Substitutions in a minibinder against a glyoxalase superfamily protein

The target is a glyoxalase/bleomycin resistance protein/dioxygenase superfamily protein from Actinomycetota.

Target sequence: MLKDLRAHATLPATDLARARAFYRDKLGLEPEEETPGGLRYGCNGSTFVVYPGRNAGSGLHTQMGWTVDDIGAEVAGLKARGVEFESYPQMPDFDSGTNIFSPGYMRAAWFRDSEGNMLGLVQFHP

Starting binder sequence: SNLESIFAHLPVLIRIYPILSAIRAKGLGEDETINKYIREARRLGMGEFANYDFIRKVYRIMARNSDSGRVIVKVNRLL

Predicted structure:
């Protein structure tokens, strides 16, 4: 039954080597498995695959994210590694100094990987 | 439930809500406001949002709700 199986996300990469360097250098992630068909990453029991494809992310919707306990600390840590967070100063509840959207029921921040995929961090009910 | 959807859609919402809000603040009528947004969306390469009936729904949600948080929730349901 599907509910008893592991699901995983898949993210396209136009340049897989560039993606691998981004995830390593900016996010501190190394793949658990590396094949010509993609890079498999593990995060606390969850997995995602970065695979080669010419239709790498439009960036219109959040494609994947991490649920975090302290988004301020996680954002600061990733900025220190060179991650550039999306800025939405025109949105209500968006703090341009931290790059965190905080409407009360959540706190969230977004960044693109090297391939244009839209990724995010989210803290529900802070 | 709608929290995950808002997290997914916020990058899209930035292309709609603040632009339409700024145009609406000029005090134009509904039709003029919608058409002005559509022209701006086309100029900015956001032609996927240049749909009159869709933007009219967003406009009417904004006109009926002064709370921006409520507007975001309701517009998110349209996406």
């Amino acid at each position: 039954m599907l509910k008893d199986l592991r699901a995983h996300a898949t993210l396209p990469a136009t340049d897989l080597a560039r993606a691998r360097a981004f995830y390593r250098d900016k996010l501190g992630l190394e793949p658990e498995e590396e094949t010509p068909g993609g890079l498999r990453y593990g995060c606390n029991g969850s997995t995602f695959v970065v695979y080669p494809g010419r239709n790498a992310g439009s960036g219109l919707h959040t494609q994947m994210g991490w649920t975090v306990d302290d988004i301020g600390a996680e954002v600061a840590g990733l900025k220190a590694r060179g991650v550039e967070f999306e800025s939405y100063p025109q949105m209500p509840d968006f703090d341009s100094g931290t790059n965190i959207f905080s409407p009360g029921y959540m706190r969230a921040a977004w960044f693109r990987d090297s391939e244009g995929n839209m990724l995010g961090l989210v803290q529900f009910h802070p | 439930s709608n929290l995950e959807s808002i997290f997914a859609h916020l990058p899209v919402l930035i292309r709609i809500y603040p632009i339409l809000s700024a145009i609406r603040a000029k005090g134009l009528g509904e039709d003029e406001t919608i058409n002005k947004y559509i022209r701006e969306a086309r100029r900015l390469g956001m032609g996927e949002f240049a749909n009159y009936d869709f933007i009219r729904k967003v406009y009417r949600i904004m006109a009926r709700n002064s709370d921006s948080g409520r507007v975001i929730v309701k517009v998110n349901r349209l996406l």

All structures and binding outcomes described here are computed predictions, not measurements.

1. The starting binder is the first parent sequence. Its Leu13, in helix 1, only grazes target Met91. What would you expect from p.Leu13Ala? Expect weaker binding. The mutant cannot be placed reliably on the target. So faint a contact does not explain the loss, though leucine may help support the binder's own fold.

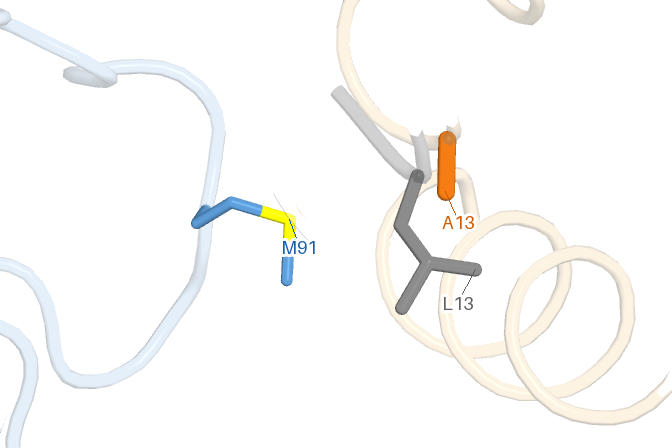
The p.Leu13Ala substitution beside target Met91, with the old side chain gray, the new one orange and target residues blue. Each close-up shows one of several predicted models, with close polar atoms joined by dashes; a bond that most other predictions lack is treated as absent in the text.

2. Binder Phe7, in helix 1, lies against target Thr62 and Met106 and the strand residues Gly65, Ala108, Trp110, Gly120, Leu121 and Val122. Its backbone hydrogen-bonds to Thr62 and Trp110. Which binds more strongly, p.Phe7Leu or the parent sequence? The parent sequence is predicted to, and the mutant has no dependable binding position. A shorter, branched side chain probably fits this broad, largely nonpolar surface less well.

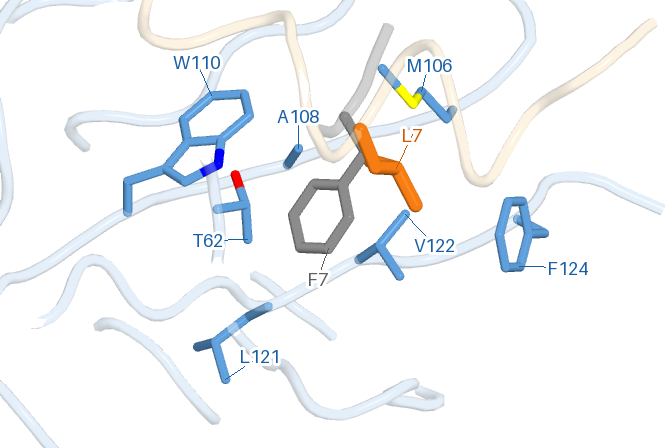
The p.Phe7Leu substitution among target Thr62, Ala108, Trp110 and Val122.

3. Also in helix 1, binder Glu4 touches target Phe124, and binder Tyr17 touches target Met91 and Pro92. Does a mutant combining p.Glu4Asp and p.Tyr17Phe with p.Phe7Leu, over the target strands, bind less well than the parent sequence? Yes, far less well in the prediction, which yields no trustworthy complex. Leu7 probably contributes, having been unfavorable alone, but the other substitutions cannot be judged separately.

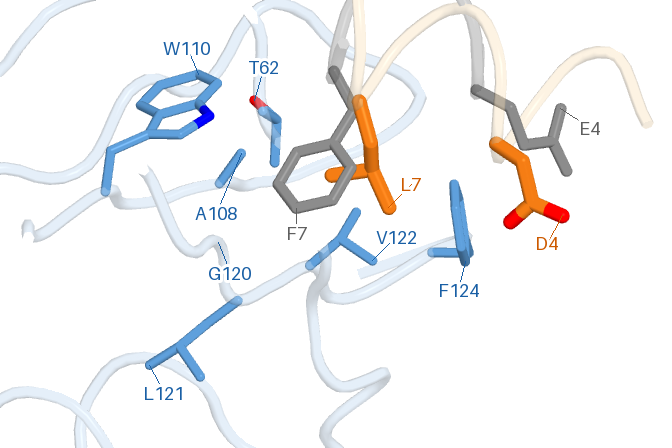
The p.Phe7Leu and p.Glu4Asp substitutions with target Trp110, Val122 and Phe124.

4. Binder Leu3 rests on target Tyr105 and Phe124, binder Glu4 on target Phe124, and binder Val12 on target loop residues Leu60 and His61. Could p.Leu3Asp, p.Glu4Phe and p.Val12Ile, all in helix 1, cost the binder some grip? No, the predicted grip tightens greatly, and this mutant becomes the parent sequence. All three positions keep their partners, binder Ile12 adds a backbone-to-backbone hydrogen bond with target Leu60, and binder Leu10 reaches target Met91. Extra nonpolar surface at positions 4 and 12 may help, though this mutant cannot apportion the credit.

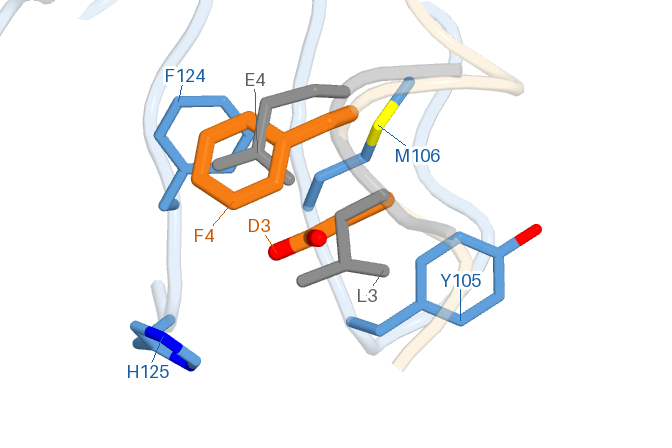
The p.Leu3Asp and p.Glu4Phe substitutions near target Tyr105, Met106 and Phe124.

5. Binder Asp3 meets target Tyr105 and Phe124, binder Ile6 meets target Phe101, Tyr105 and Met106, and binder Phe7 covers the strands. Would p.Asp3Leu, p.Ile6Leu and p.Phe7Lys change binding? Yes, it is predicted to be far weaker, with no reliable placement. Burying a charged lysine on the nonpolar strands is a plausible cause, although that substitution is not tested alone.

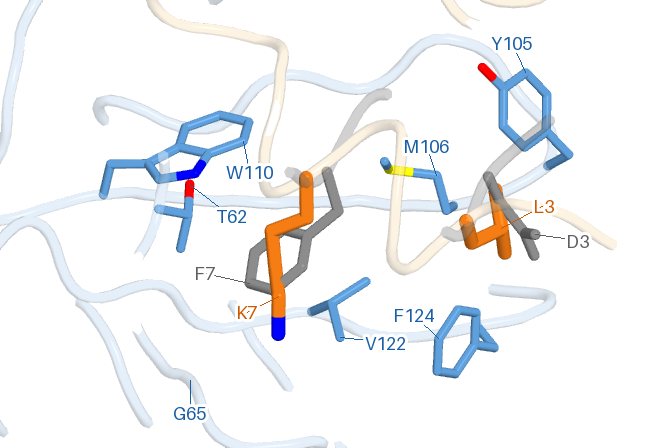
The p.Phe7Lys and p.Asp3Leu substitutions with target Tyr105, Trp110, Val122 and Phe124.

6. Binder Pro11 sits against target His61, Trp110 and Met118. Binder Phe4 and Tyr17 touch target Phe124 and Pro92 respectively, while binder Leu13 brushes target Met91. What would you expect from p.Phe4Met, p.Pro11His, p.Leu13Tyr and p.Tyr17Asn together? Expect much weaker binding. The modelled complex is too uncertain to reveal new contacts. A larger, polar histidine might crowd position 11, but any of the four could contribute.

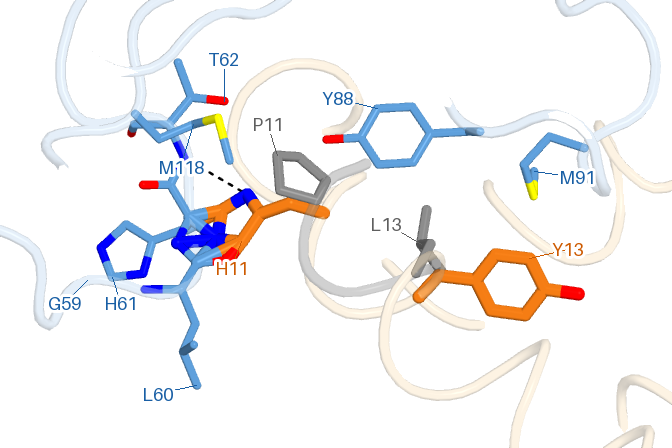
The p.Pro11His and p.Leu13Tyr substitutions near target His61, Tyr88, Met91 and Met118.

7. Binder Ile12 contacts target Leu60 and His61 and shares a backbone hydrogen bond with Leu60. Rank p.Ile12Val against the parent sequence: which binds more strongly? The prediction favors the parent sequence. Valine keeps both neighbors but loses the hydrogen bond, suggesting that in this background isoleucine's extra carbon helps seat the helix against the loop.

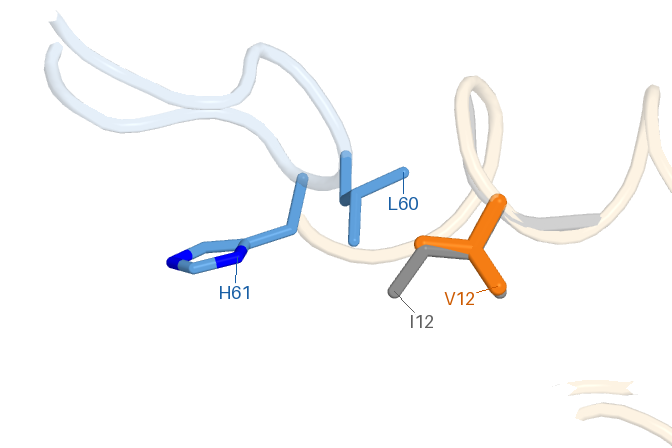
The p.Ile12Val substitution beside target Leu60 and His61.

8. Binder Asp3 and Ile6 both adjoin target Tyr105 and its neighbors. Binder Phe49, in a loop, has no lasting target contact, and binder Ile72, in helix 4, touches target Met91 and Pro92. Does the mutant with p.Asp3Leu, p.Ile6Leu, p.Phe49Tyr and p.Ile72Leu bind less well? No, it is predicted to bind better and becomes the parent sequence. Binder Leu3 adds target Met106, and binder Tyr49 reaches target Leu60 and His61, hydrogen-bonding to the latter. Binder Leu72 trades target Pro92 for Phe101, which binder Leu6 releases. The new hydroxyl and nonpolar contacts may together outweigh the loss of some backbone hydrogen bonding at binder Phe7 and Ala8.

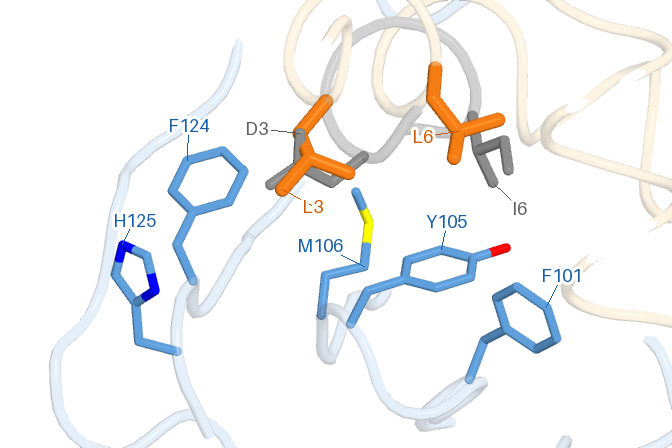
The p.Asp3Leu and p.Ile6Leu substitutions among target Phe101, Tyr105, Met106 and Phe124.

9. Binder Pro18, in helix 1, lies against target loop residues Gln90 and Met91. Could p.Pro18Ile loosen the binder's grip? No, the modelled grip tightens, and the substitution is carried forward. Isoleucine keeps the same partners, while contacts shift elsewhere, including binder Phe7 regaining target Met106. It may offer the loop more nonpolar surface, or steady the helix by supplying the backbone amide hydrogen that proline lacks.

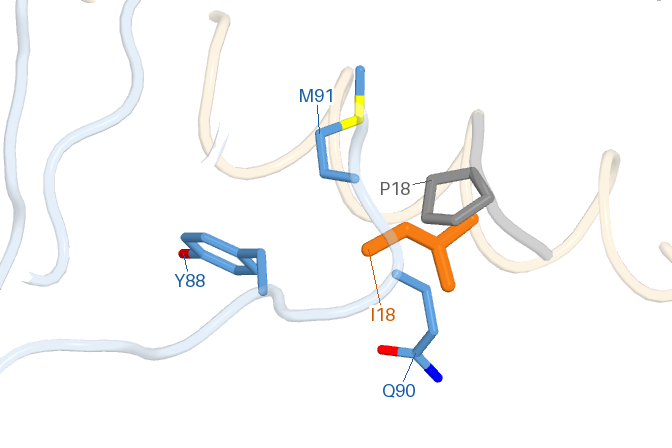
The p.Pro18Ile substitution beside target Tyr88, Gln90 and Met91.

10. Binder Leu3 touches target Tyr105, Met106 and Phe124, and binder Ile18 touches target Gln90 and Met91. Binder Ser68, in helix 4, meets target Pro92, while binder Ile55, in helix 3, has no regular target partner. Would p.Leu3Asp, p.Ile18Leu, p.Ile55Asn and p.Ser68Ala alter binding? Yes, computed binding is far weaker. Asp3 loses target Met106, Leu18 only skims target Gln90, and Ala68 slips off target Pro92. Target Tyr105 also loses binder Leu6, Gly69 and Val73. Poorer packing is a likely reason, and polar Asn55, still away from the interface, might unsettle the fold.

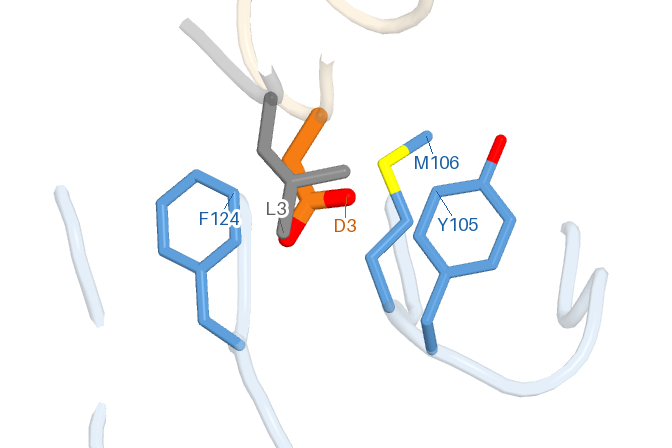
The p.Leu3Asp substitution with target Tyr105, Met106 and Phe124.

11. Binder Leu3 still sits among target Tyr105, Met106 and Phe124. Binder Arg15, in helix 1, grazes target Leu60, and binder Tyr49 hydrogen-bonds to target His61. What would you expect from p.Leu3Phe, p.Arg15Asn and p.Tyr49Glu? Expect a large loss of binding. Phe3 retains leucine's partners, Asn15 brushes target Tyr88, and Glu49 scarcely reaches target His61. Losing tyrosine's ring and hydrogen bond may matter, though its share is not isolated.

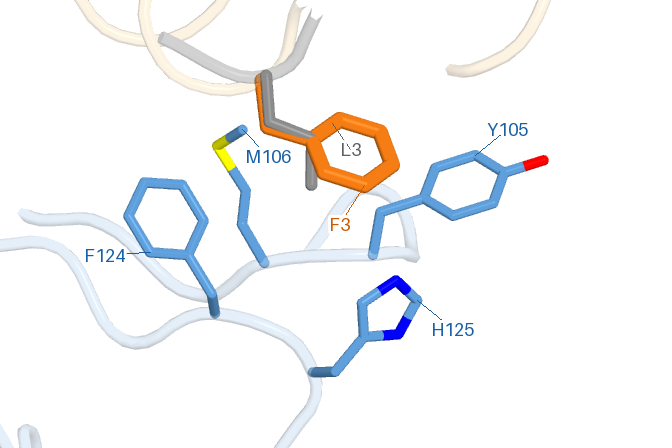
The p.Leu3Phe substitution near target Tyr105, Met106 and Phe124.

12. Binder Ile12 rests on target Leu60, which binder loop residue Met46 touches lightly. In helix 4, the backbone of binder Gly69 hydrogen-bonds to target Tyr105. Which binds more strongly, the parent sequence or a mutant with p.Ile12Leu, p.Met46Phe and p.Gly69Val? The parent sequence does, by prediction. Leu12 keeps its backbone bond but shifts onto target His61, and Phe46 settles on target Leu60. Val69 meets target Pro103 and loses glycine's hydrogen bond. Added bulk may displace helix 4, since binder Leu72 also leaves target Met91.

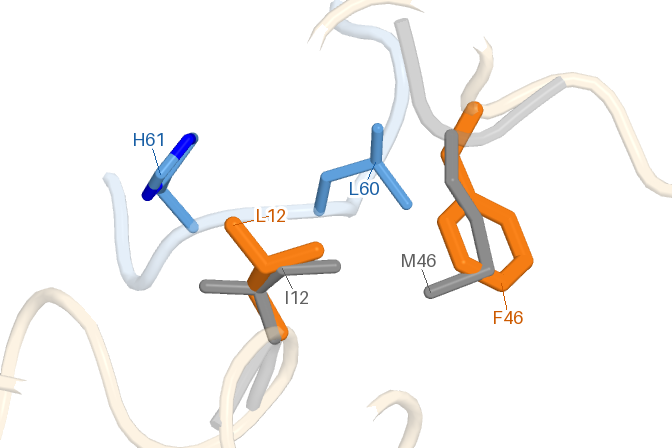
The p.Ile12Leu and p.Met46Phe substitutions beside target Leu60 and His61.

13. Binder Ala8 and Ile12 share backbone hydrogen bonds with target Thr62 and Leu60 respectively, and binder Ser68 touches target Pro92. Does the mutant with p.Ala8His, p.Ile12Val and p.Ser68Ala bind less well? No, predicted binding improves, and all three enter the parent sequence. Those contacts persist, while His8 also leans on target His61 and adds a hydrogen bond to the target Thr62 backbone. Histidine may secure the loop enough for Val12 to keep the bond it lost in mutant 7, but no substitution is isolated here.

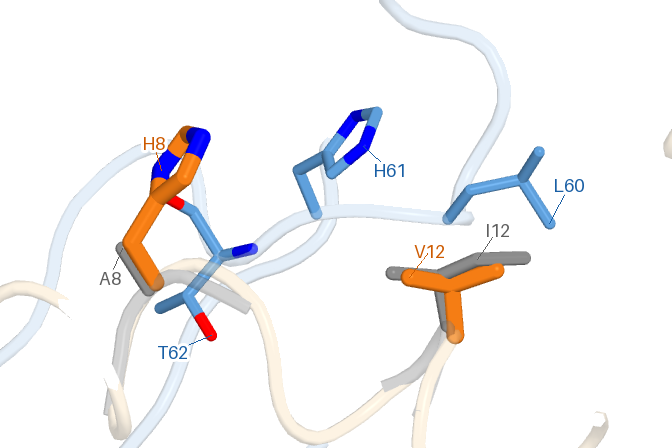
The p.Ala8His and p.Ile12Val substitutions with target Leu60, His61 and Thr62.

14. Binder Phe7 continues to cover target Thr62 and the strands around Trp110. Could p.Phe7Met cost some grip? No, the predicted grip stays about the same, and the parent sequence is retained. Methionine covers less surface but still reaches target Ala108, Trp110, Gly120 and Val122, and keeps the backbone bond to Thr62. Its flexible, unbranched chain probably adapts where leucine, in an earlier background, does not.

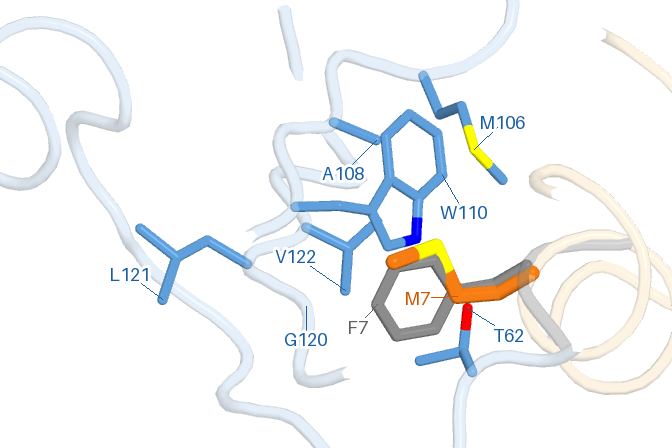
The p.Phe7Met substitution among target Thr62, Ala108, Trp110 and Val122.

15. Binder Pro11 now nestles against target Leu60, His61 and Trp110. Would p.Pro11Met bind any differently? Yes, far more weakly in the prediction. Methionine keeps target Trp110 but exchanges Leu60 and His61 for Tyr88 and Met118. Proline's compact ring probably fits against the loop, or shapes helix 1, in a way that a long side chain cannot.

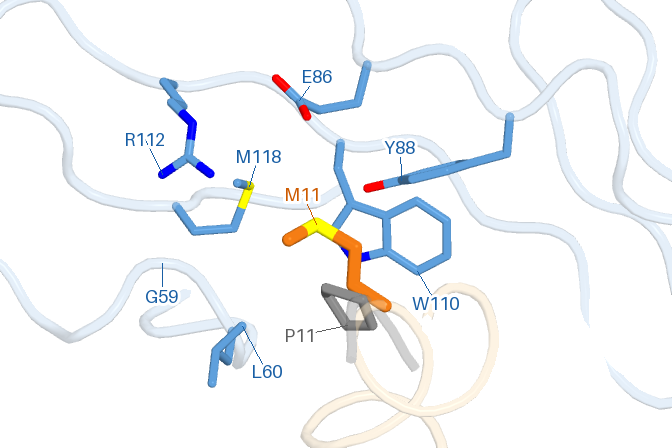
The p.Pro11Met substitution near target Leu60, Tyr88, Trp110 and Met118.

16. Binder Phe7 and Pro11 both touch target Trp110, binder Leu3 meets target Tyr105, Met106 and Phe124, and binder Ala68 meets target Pro92. Rank a mutant with p.Leu3Met, p.Phe7Trp, p.Pro11Val and p.Ala68Gly against the parent sequence: which binds more strongly? The parent sequence is predicted to, by a wide margin. Met3 keeps its partners, but Trp7 loses target Gly65, Ala108 and Leu121, Val11 trades target His61 for Met118, and Gly68 only skims target Met91 and Pro92. A poorer fit at positions 7 and 11 is plausible, though the effects cannot be separated.

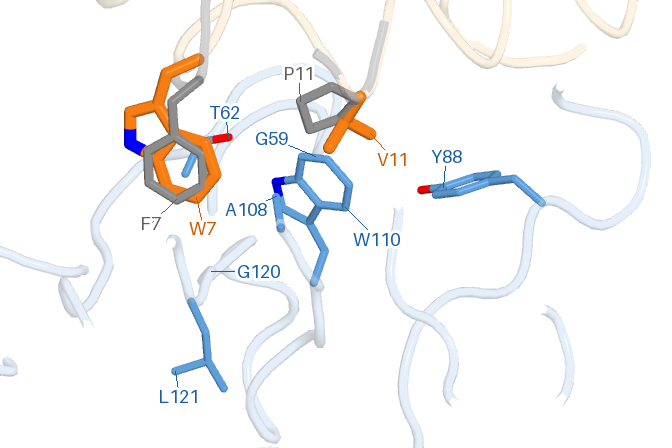
The p.Phe7Trp and p.Pro11Val substitutions with target Thr62, Tyr88, Ala108 and Trp110.

The best design overall is mutant 13, which has a confidently modelled interface and is predicted to bind far better than the start. It carries p.Glu4Phe, p.Ile6Leu, p.Ala8His, p.Pro18Ile, p.Phe49Tyr, p.Ser68Ala and p.Ile72Leu.

Final binder sequence: SNLFSLFHHLPVLIRIYIILSAIRAKGLGEDETINKYIREARRLGMGEYANYDFIRKVYRIMARNSDAGRVLVKVNRLL

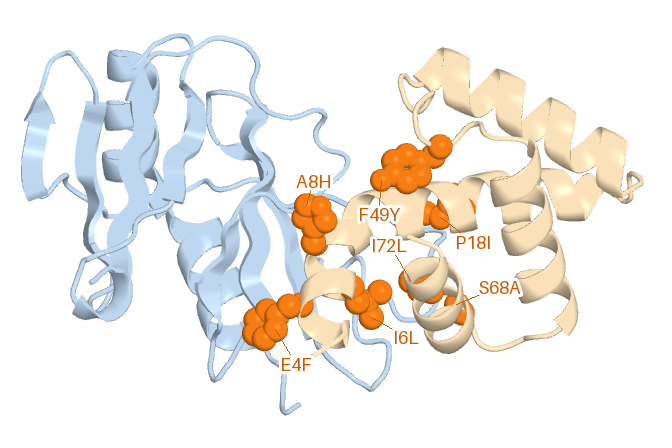
The final complex, with the target pale blue, the binder pale orange and side chains that differ from the start as orange spheres.

The predictions favor a binder whose helix 1 presents a mostly nonpolar face. Position 7 suits phenylalanine or methionine over the target strands around Trp110, with proline close by at position 11. Binder Leu3, Phe4 and Leu6 cover the target's Tyr105, Met106 and Phe124 patch, while binder Leu10, Ile14, Tyr17 and Ile18 extend the interface toward target Tyr88, Met91 and Phe101.

At the target loop from Leu60 to Thr62, the favored designs combine packing with hydrogen bonds, using binder His8, Tyr49 and isoleucine or, depending on context, valine at position 12. On helix 4 they keep small residues at 68 and 69 and a nonpolar one at 72. Single substitutions argue against leucine at 7, methionine at 11 and alanine at 13. Lysine or tryptophan at 7, histidine or valine at 11, glutamate at 49 and valine at 69 also look best avoided, though that evidence comes only from combined substitutions.